Interviewer: The target is a bacterial thiol reductase, thioredoxin.

Its sequence is: MPMMSLLKYLEGRMSSIKIIHCTSSSCGVCTSLTPKLSKLSEGLGIDYEEVDVTVSNSEAIKYRVLSAPTILLMVEGKEYLRENGYISLDKFKDKILRVKSLMDE

The starting nanobody, numbered sequentially rather than by an antibody scheme, is: QVQLVESGGGLVQPGGSLRLSCVDSRSISSIYSGNWYRQAPGKERELVAALYSGQPAQYADSVKGRFTISRDNAKNTVYLQMRDLKPEDTAVYYCNLRELGEPPDEPWGQGTQVTVSS

The two are predicted to dock like this:
């Protein structure tokens, strides 16, 4: 197996945990959530991404976004958590920690 | 192994109502999420209603105001109450139930057919 193929294979097997914040132009609370989510992801050592579903219909379809804000926890490309509407970031953090704990077992 | 049973479908006239049920035979302690999808012939499966623990119910625009998702944790059951049914609601309806930390299910159940015809 050549070096580049092995590295690509290992990257596909490494755990990838990411918070995705699906926003829209009509989302009044999305601006206040962004810095809080960015801080949360940094403190947990996980990736953070914003997706504007007003601009990208393909991503709205991909993530099956019904409304904004929608916050996803993706683990290896699979949706483990979804929060929308009124979002408690403390409770969301607790759910992330629970998911991570279950994955280690 | 996941054993989801959808029920409650049938043939109804436009304007009619149906209540779908989704029961998971696993001994889950609490439902984190309950989702209803539908698939019409020749179309992709689409999410129509979602209920996540501690969050308000969400609906696709095409069903808002007509469909209501709810759950009964004691029965490991999620419901979809459909009212004011239209021909475009004709599809096979599938459900998905998950506990917190459970990966998304790969297998789908048999689904339940809803046919809205005059």
């Amino acid at each position: 197996m050549p070096m580049m193929s092995l590295l690509k294979y290992l990257e596909g097997r490494m755990s990838s945990i990411k918070i995705i914040h699906c926003t829209s132009s009509s989302c009044g609370v999305c601006t206040s959530l962004t810095p809080k989510l960015s801080k949360l992801s940094e403190g947990l050592g996980i990736d953070y991404e914003e997706v504007d579903v007003t601009v990208s219909n393909s991503e709205a379809i991909k993530y099956r976004v019904l409304s904004a804000p929608t916050i996803l926890l993706m683990v290896e490309g699979k949706e483990y958590l979804r929060e929308n509407g009124y979002i408690s970031l403390d409770k969301f953090k607790d759910k992330i920690l629970r998911v991570k704990s279950l994955m280690d077992e | 192994q996941v054993q989801l049973v959808e029920s409650g479908g049938g043939l109804v006239q436009p304007g009619g109502s149906l209540r779908l049920s989704c029961v998971d035979s696993r001994s889950i302690s609490s439902i984190y999420s309950g989702n209803w999808y539908r698939q019409a012939p020749g179309k992709e499966r689409e999410l129509v209603a979602a209920l996540y623990s501690g969050q308000p119910a969400q609906y696709a625009d095409s069903v808002k105001g007509r469909f209501t998702i709810s759950r009964d944790n004691a029965k490991n059951t999620v419901y979809l109450q459909m009212r004011d049914l239209k021909p475009e609601d004709t599809a096979v309806y599938y459900c998905n139930l998950r506990e917190l930390g459970e990966p998304p299910d790969e297998p789908w159940g048999q689904g339940t057919q809803v046919t809205v015809s005059s």

Designer: All structures and binding effects here are model predictions, not experimental findings.

Interviewer: What do Y32E and R98Q do to the binder?

Designer: Together they are expected to hurt. In CDR1, Y32 rests against target L81 and K95 and hydrogen-bonds to the R82 backbone, while binder R98, in CDR3, bonds to the backbone of target Y80. The variant has no reliable pose, so its contacts are unknown. The starting design remains the template for further changes.

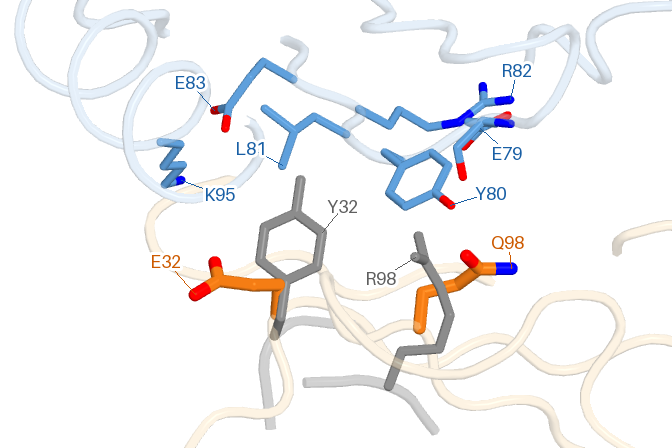
Y32E and R98Q are overlaid on the earlier pose near target Y80, L81, R82 and K95, with old side chains gray, new ones orange and target residues blue. In every panel, a dashed line is a polar contact in that particular model; the discussion ignores those that don't recur across predictions.

Interviewer: How about Y52D with G101S?

Designer: That pair underperforms in silico, with no dependable placement. Y52, in CDR2, hydrogen-bonds to target E79 and lies against R82, while binder G101 only grazes the target. Aspartate might be repelled by E79, but the changes cannot be separated.

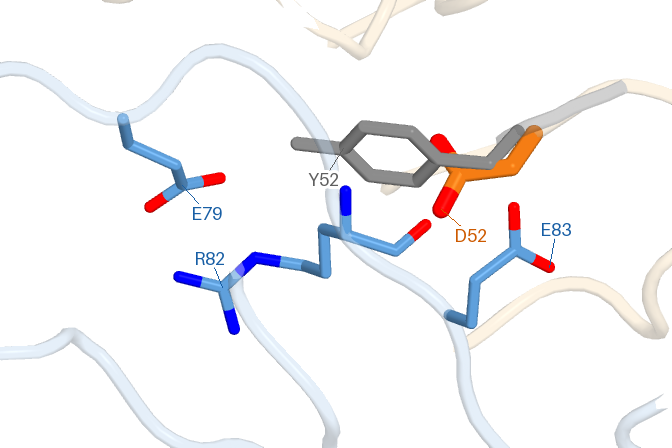
Y52D is overlaid on the earlier pose beside target E79, R82 and E83.

Interviewer: And Y32E paired with P103L?

Designer: It is a poorer predicted binder, and its pose is uncertain. Besides the Y32 ring, it gives up a CDR3 proline that leans on target Y80. Both rounds containing Y32E fall behind, which casts suspicion on glutamate without isolating it.

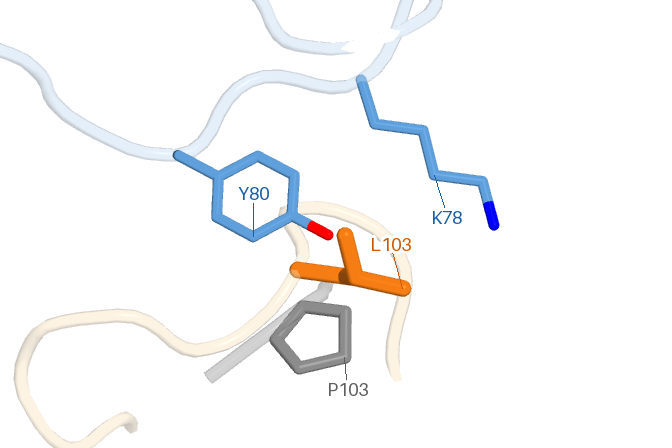
P103L is superimposed on the earlier pose near target K78 and Y80.

Interviewer: What comes of A50N and L100I?

Designer: They outperform the template by a wide margin in silico, and both carry forward. In CDR2, A50 only brushes target L66, whereas N50 hydrogen-bonds to the R64 backbone. In CDR3, L100 contacts the target's R98, while I100 sits on target Y80.

Binder Y32 gains a hydrogen bond to target E79 and leaves L81. Binder Y37 loses target R64, and binder R98 loses its backbone bond to target Y80. The new amide and branched hydrophobic side chain may seat the nanobody better, though their shares are unknown.

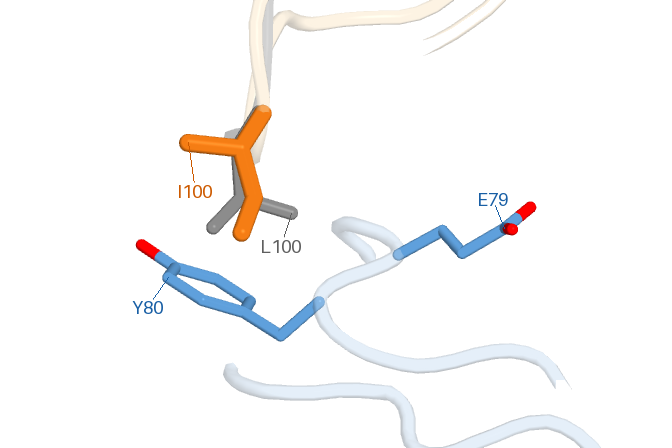
L100I appears near target E79 and Y80, with the old binder laid onto the new pose.

Interviewer: Next come N35R, Y52I, R98G and G101Y.

Designer: These are expected to hurt badly, and no clear pose emerges. In the template, Y52 hydrogen-bonds to target R82, and binder G101 pairs backbone to backbone with target E79. Tyrosine could disturb that close approach, while arginine at binder position 35 would bring positive charge near target R64, even as R98G removes some.

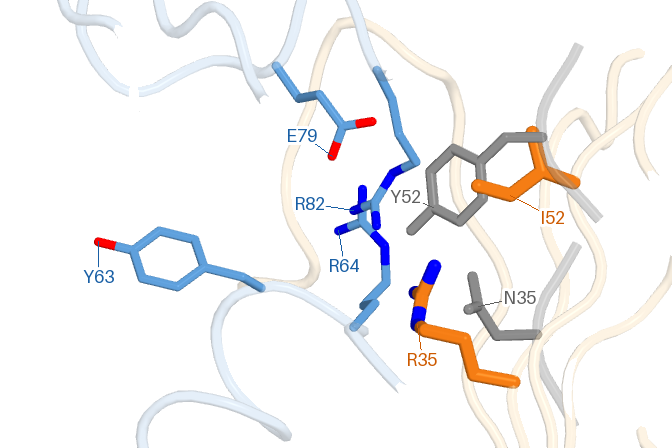
Y52I and N35R are shown with target Y63, R64, E79 and R82.

Interviewer: What about Y52F alone?

Designer: Predicted binding is about the same, so the template stays. Phenylalanine loses the hydrogen bond to target R82 but lies against both R82 and R64. Binder N35, Y37 and E44 gain contacts, while Q55 and Q58 lose some packing. The hydroxyl appears dispensable.

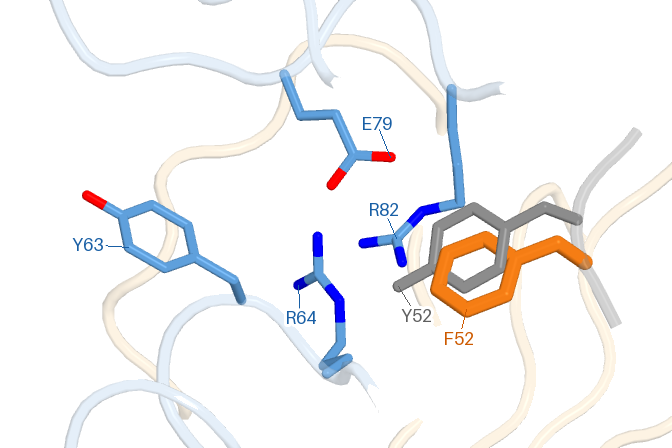
Y52F is drawn among target Y63, R64, E79 and R82.

Interviewer: Suppose Y52D, Y59D, R98G and G101L come together.

Designer: The result is a far poorer predicted binder that cannot be placed reliably. It removes the ring against target R82 and the glycine bonded to target E79, and puts a charge near the target's hydrophobic L66. Any of these could contribute.

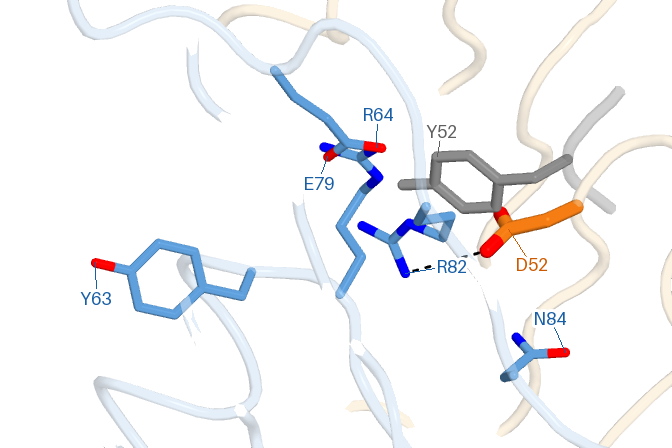
Y52D appears with target R64, E79, R82 and N84.

Interviewer: How do Q58R and Y59L fare?

Designer: They underperform severely in silico, leaving the pose unresolved. In CDR2, Q58 nestles against target L66 and N84 and hydrogen-bonds to both the backbone and side chain of S67. Binder Y59 merely skims target L66. I suspect the longer, charged arginine cannot replace an amide that both donates and accepts hydrogen bonds.

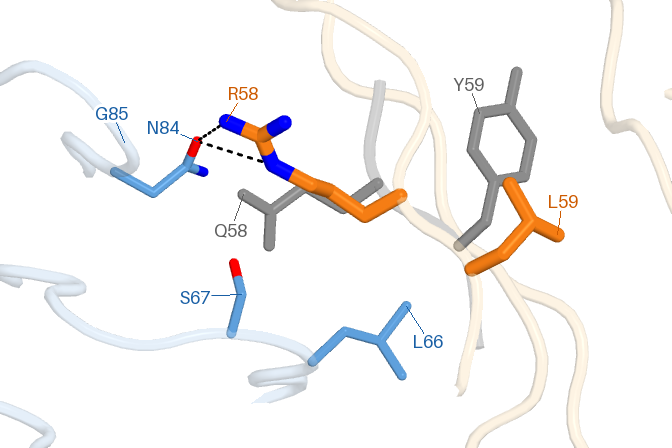
Q58R and Y59L are shown beside target L66, S67, N84 and G85.

Interviewer: And N35Q, P56Q, Q58I and D105W?

Designer: That set is expected to hurt greatly, and it yields no trustworthy pose. Binder N35 and P56 make only glancing contact in the template, and D105 has no stable partner. Isoleucine cannot make the side-chain hydrogen bonds of Q58 to target S67, a plausible but unproven cause.

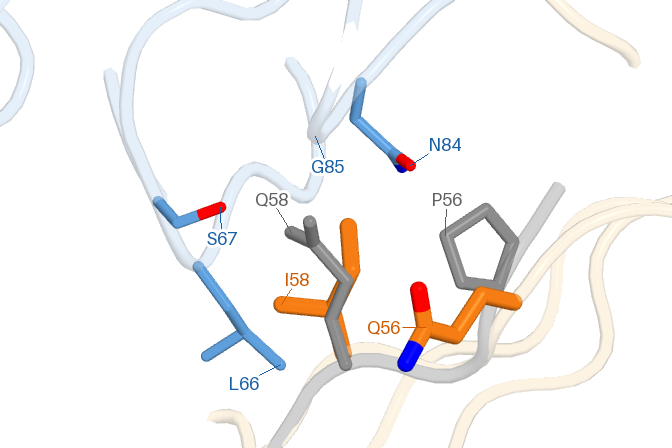
Q58I and P56Q are overlaid on the earlier pose near target L66, S67 and N84.

Interviewer: What happens with Y52R and D105Q?

Designer: This is a much poorer predicted binder, with no settled placement. Since binder D105 makes no lasting contact, suspicion falls on the arginine, which would put positive charge beside target R82 in place of tyrosine's packing and hydrogen bond.

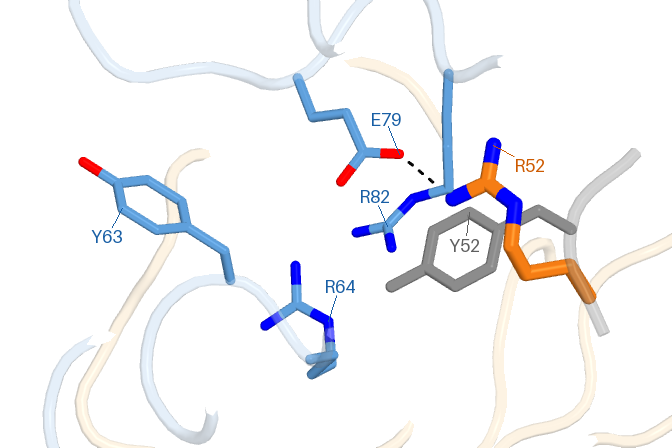
Y52R is drawn with target Y63, R64, E79 and R82.

Interviewer: Within CDR1, what do Y32S and N35L do?

Designer: They underperform in silico. Y32 touches and hydrogen-bonds to target E79, whereas the short serine holds no contact. Binder L35 packs against target R64, and framework R45 and L47 gain contacts. However, binder Y52 loses its bond to target R82, and binder Q55 and I100 come off target E83 and Y80. Those losses seem to outweigh the gains.

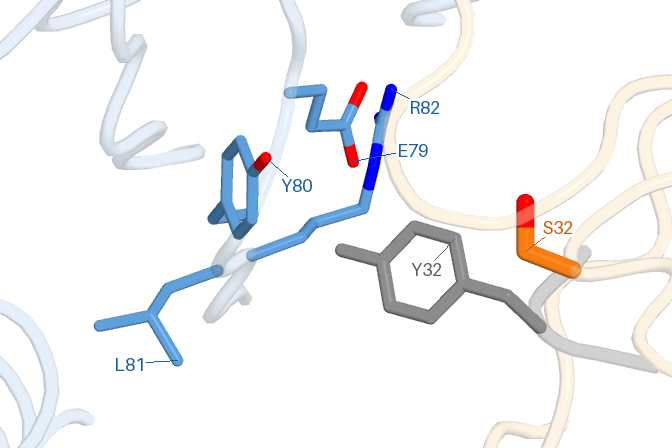
Y32S appears beside target E79, Y80, L81 and R82.

Interviewer: And Y52T by itself?

Designer: It makes a far better predicted binder and becomes the template. Threonine still rests on target R82, though without tyrosine's hydrogen bond, and binder N50 loses its bond to the target R64 backbone. Binder N35 and Y37 now pack against target R64 and I61, respectively, and binder E44 hydrogen-bonds to target N57.

A compact, polar side chain may fit better beside R82. But Y52F gains those same contacts without improving, so they do not explain the size of the effect.

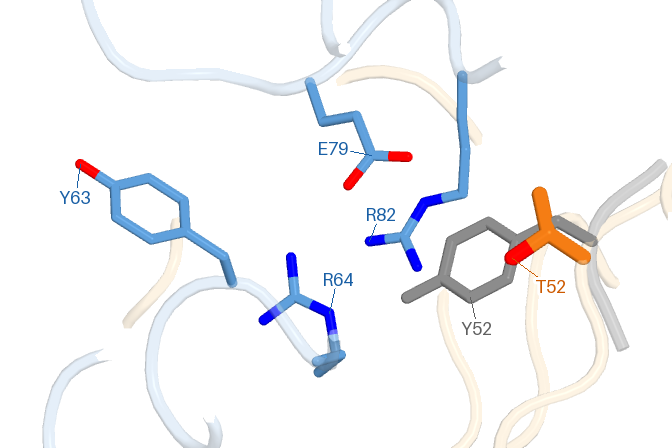
Y52T is shown among target Y63, R64, E79 and R82.

Interviewer: What does Y59V do?

Designer: It performs about equally in silico and is not kept. Valine, like tyrosine, only grazes target L66, suggesting that the ring contributes little.

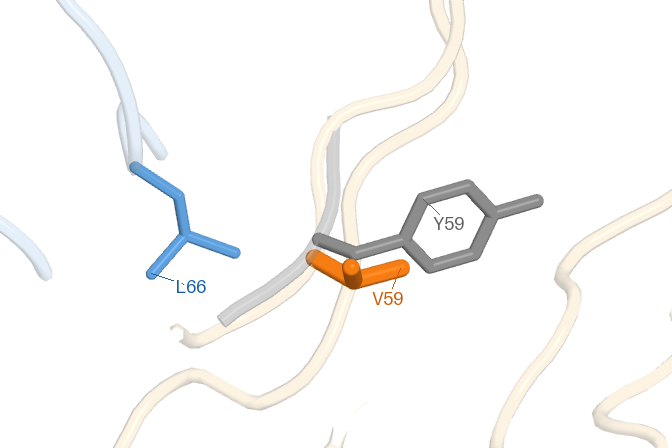
Y59V is drawn next to target L66.

Interviewer: Then consider Y32M, N35Y, P56A and I100V.

Designer: They are expected to hurt substantially, and the new contacts cannot be assigned. All four replace interface residues: Y32 bonds to target E79 and the R82 backbone, while binder N35, P56 and I100 meet target R64, N84 and Y80, respectively. Lost hydrogen bonds or crowding by the new tyrosine might be responsible.

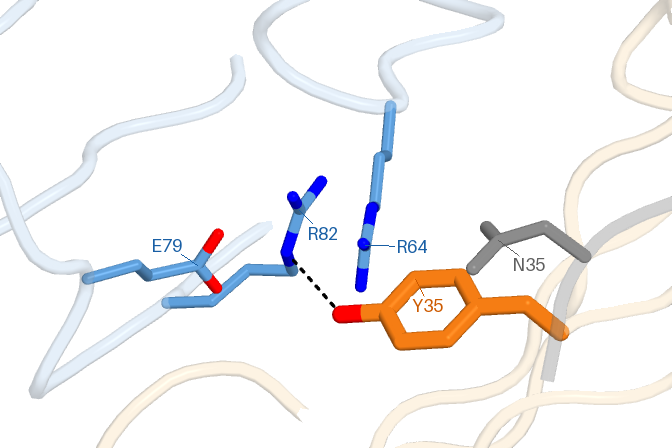
N35Y appears with target R64, E79 and R82.

Interviewer: What about Y32L, S33D, P56V and I100A?

Designer: The combination underperforms heavily in silico. Where S33 hardly engages, D33 forms salt bridges with target R64 and R82, and binder A100 still reaches target Y80. But binder L32 lies on target E79 and L81 without tyrosine's hydrogen bonds, and binder V56 scarcely meets target N84. The framework also loses its bonds to target N57 and its packing on V65. New salt bridges apparently cannot compensate.

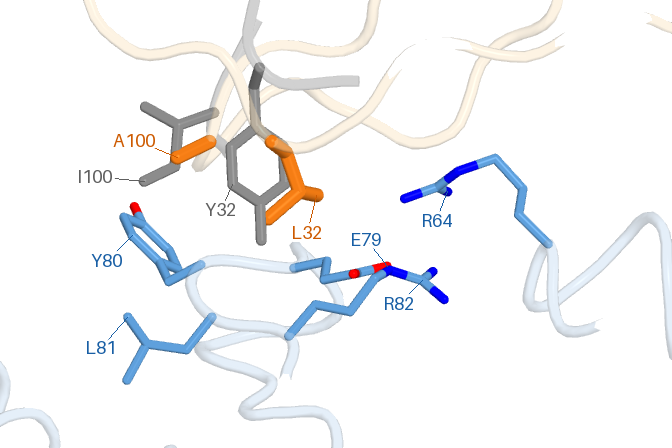
Y32L and I100A are shown near target E79, Y80, L81 and R82.

Interviewer: How does the round with N50I and G101P go?

Designer: It gives a far poorer predicted binder. N50, which in this template hydrogen-bonds to target R82, becomes an isoleucine against target R64, V65 and L66. Binder P101 contacts target R64 and Y80, but the backbone pairing with E79 disappears, perhaps because proline lacks an amide hydrogen and restricts the loop. Binder Y32 also loses target E79, and binder N35 loses target R64.

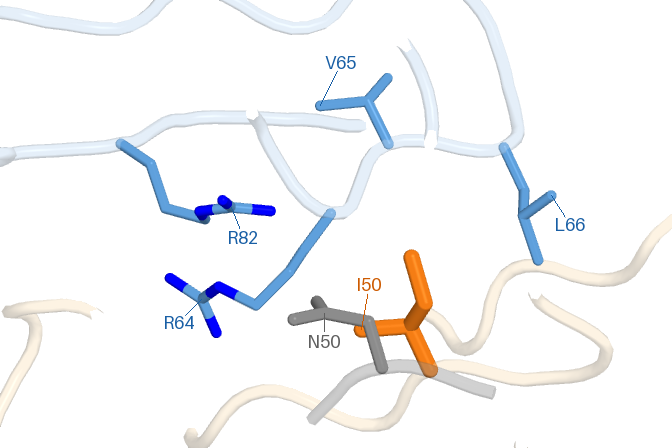
N50I is drawn with target R64, V65, L66 and R82.

Interviewer: And S30N, Y59L, R98G and P103I?

Designer: Together they are expected to help, and they form the new template. R98G removes a positive side chain pressed against the target's positive R64. Binder I103 now packs against that arginine, whereas P103 only brushes target K78. Binder positions 30 and 59 remain peripheral. Binder Q58 gains a hydrogen bond to target N84 but loses packing on S67, and binder Y37 leaves target I61.

Replacing repulsion with packing is a reasonable explanation, though no change is isolated. R98G and Y59L also occur in earlier losing combinations, so a setback need not condemn every change in it.

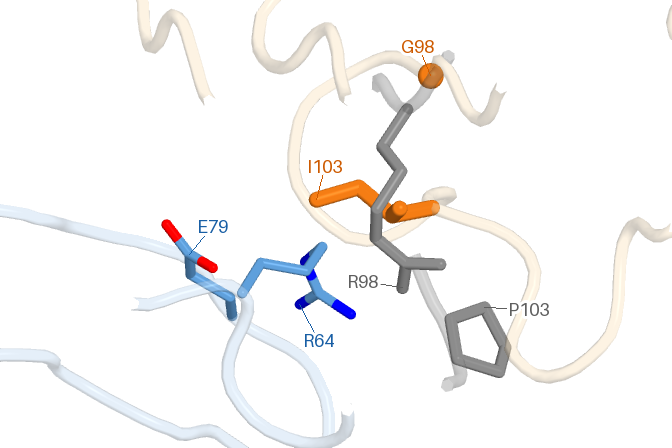
P103I and R98G appear near target R64 and E79, with the old binder laid onto the new pose.

Interviewer: What follows from Y32N, T52S, L59N and G101R?

Designer: They underperform sharply in silico, so the template stands. N32 loses tyrosine's hold on target E79 and R82, binder S52 hardly reaches R82, and binder N59 stays marginal. Binder R101 lies along target K78, E79 and Y80 but lacks glycine's backbone bond. Although binder Q55 and I100 gain packing, N50 and P56 lose their bonds to target R82 and N84. The added packing seems a poor exchange for those hydrogen bonds.

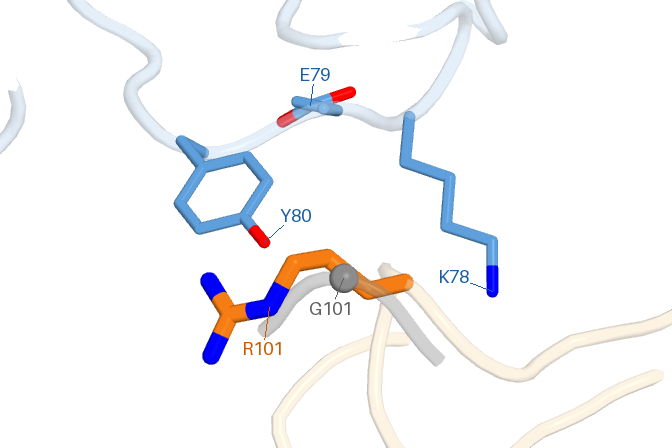
G101R is shown beside target K78, E79 and Y80.

Interviewer: Which design comes out best overall?

Designer: The one carrying S30N, A50N, Y52T, Y59L, R98G, L100I and P103I. It is a far better predicted binder than the start, with a confidently modelled interface.

Its sequence is: QVQLVESGGGLVQPGGSLRLSCVDSRSISNIYSGNWYRQAPGKERELVANLTSGQPAQLADSVKGRFTISRDNAKNTVYLQMRDLKPEDTAVYYCNLGEIGEIPDEPWGQGTQVTVSS

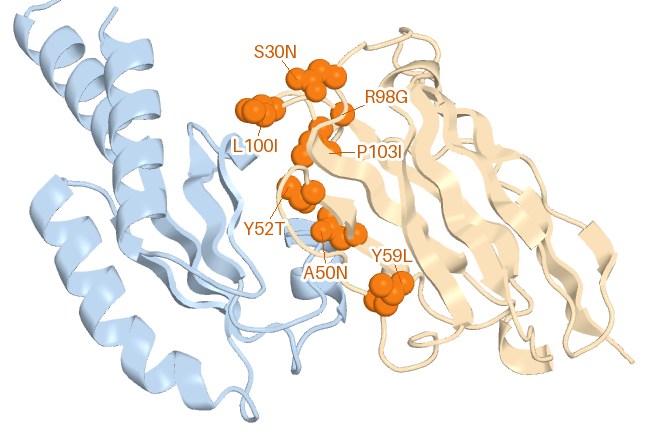
The whole final complex shows the target in pale blue and the binder in pale orange, with side chains that differ from the start as orange spheres.

Interviewer: What does this target want from a binder?

Designer: The predictions favor hydrogen bonds and compact packing along the target strand from K78 to E83. Binder Y32 and G101 bond to target E79, hydrophobic I100 covers target Y80, and acidic D105 pairs with target K78. Binder N50, T52 and Q55 gather around target R82, with the small, polar threonine the only improvement isolated.

At the neighboring loops, they favor an amide at binder position 58, bonding to target L66, S67 and N84 as well as nearby T70, and proline at 56 against target N84. Target R64 appears to suit uncharged partners, namely binder N35, L47 and I103, while framework E44 and R45 bond to target N57. Binder position 59 looks tolerant.

They weigh against charge at binder position 52, positive residues near target R64, and replacing binder Y32, N35, P56, Q58 or G101, although those cautions all come from combined changes. Above all, they favor keeping the hydrogen bonds of Y32, Q58 and G101 over trading them for extra bulk or new salt bridges.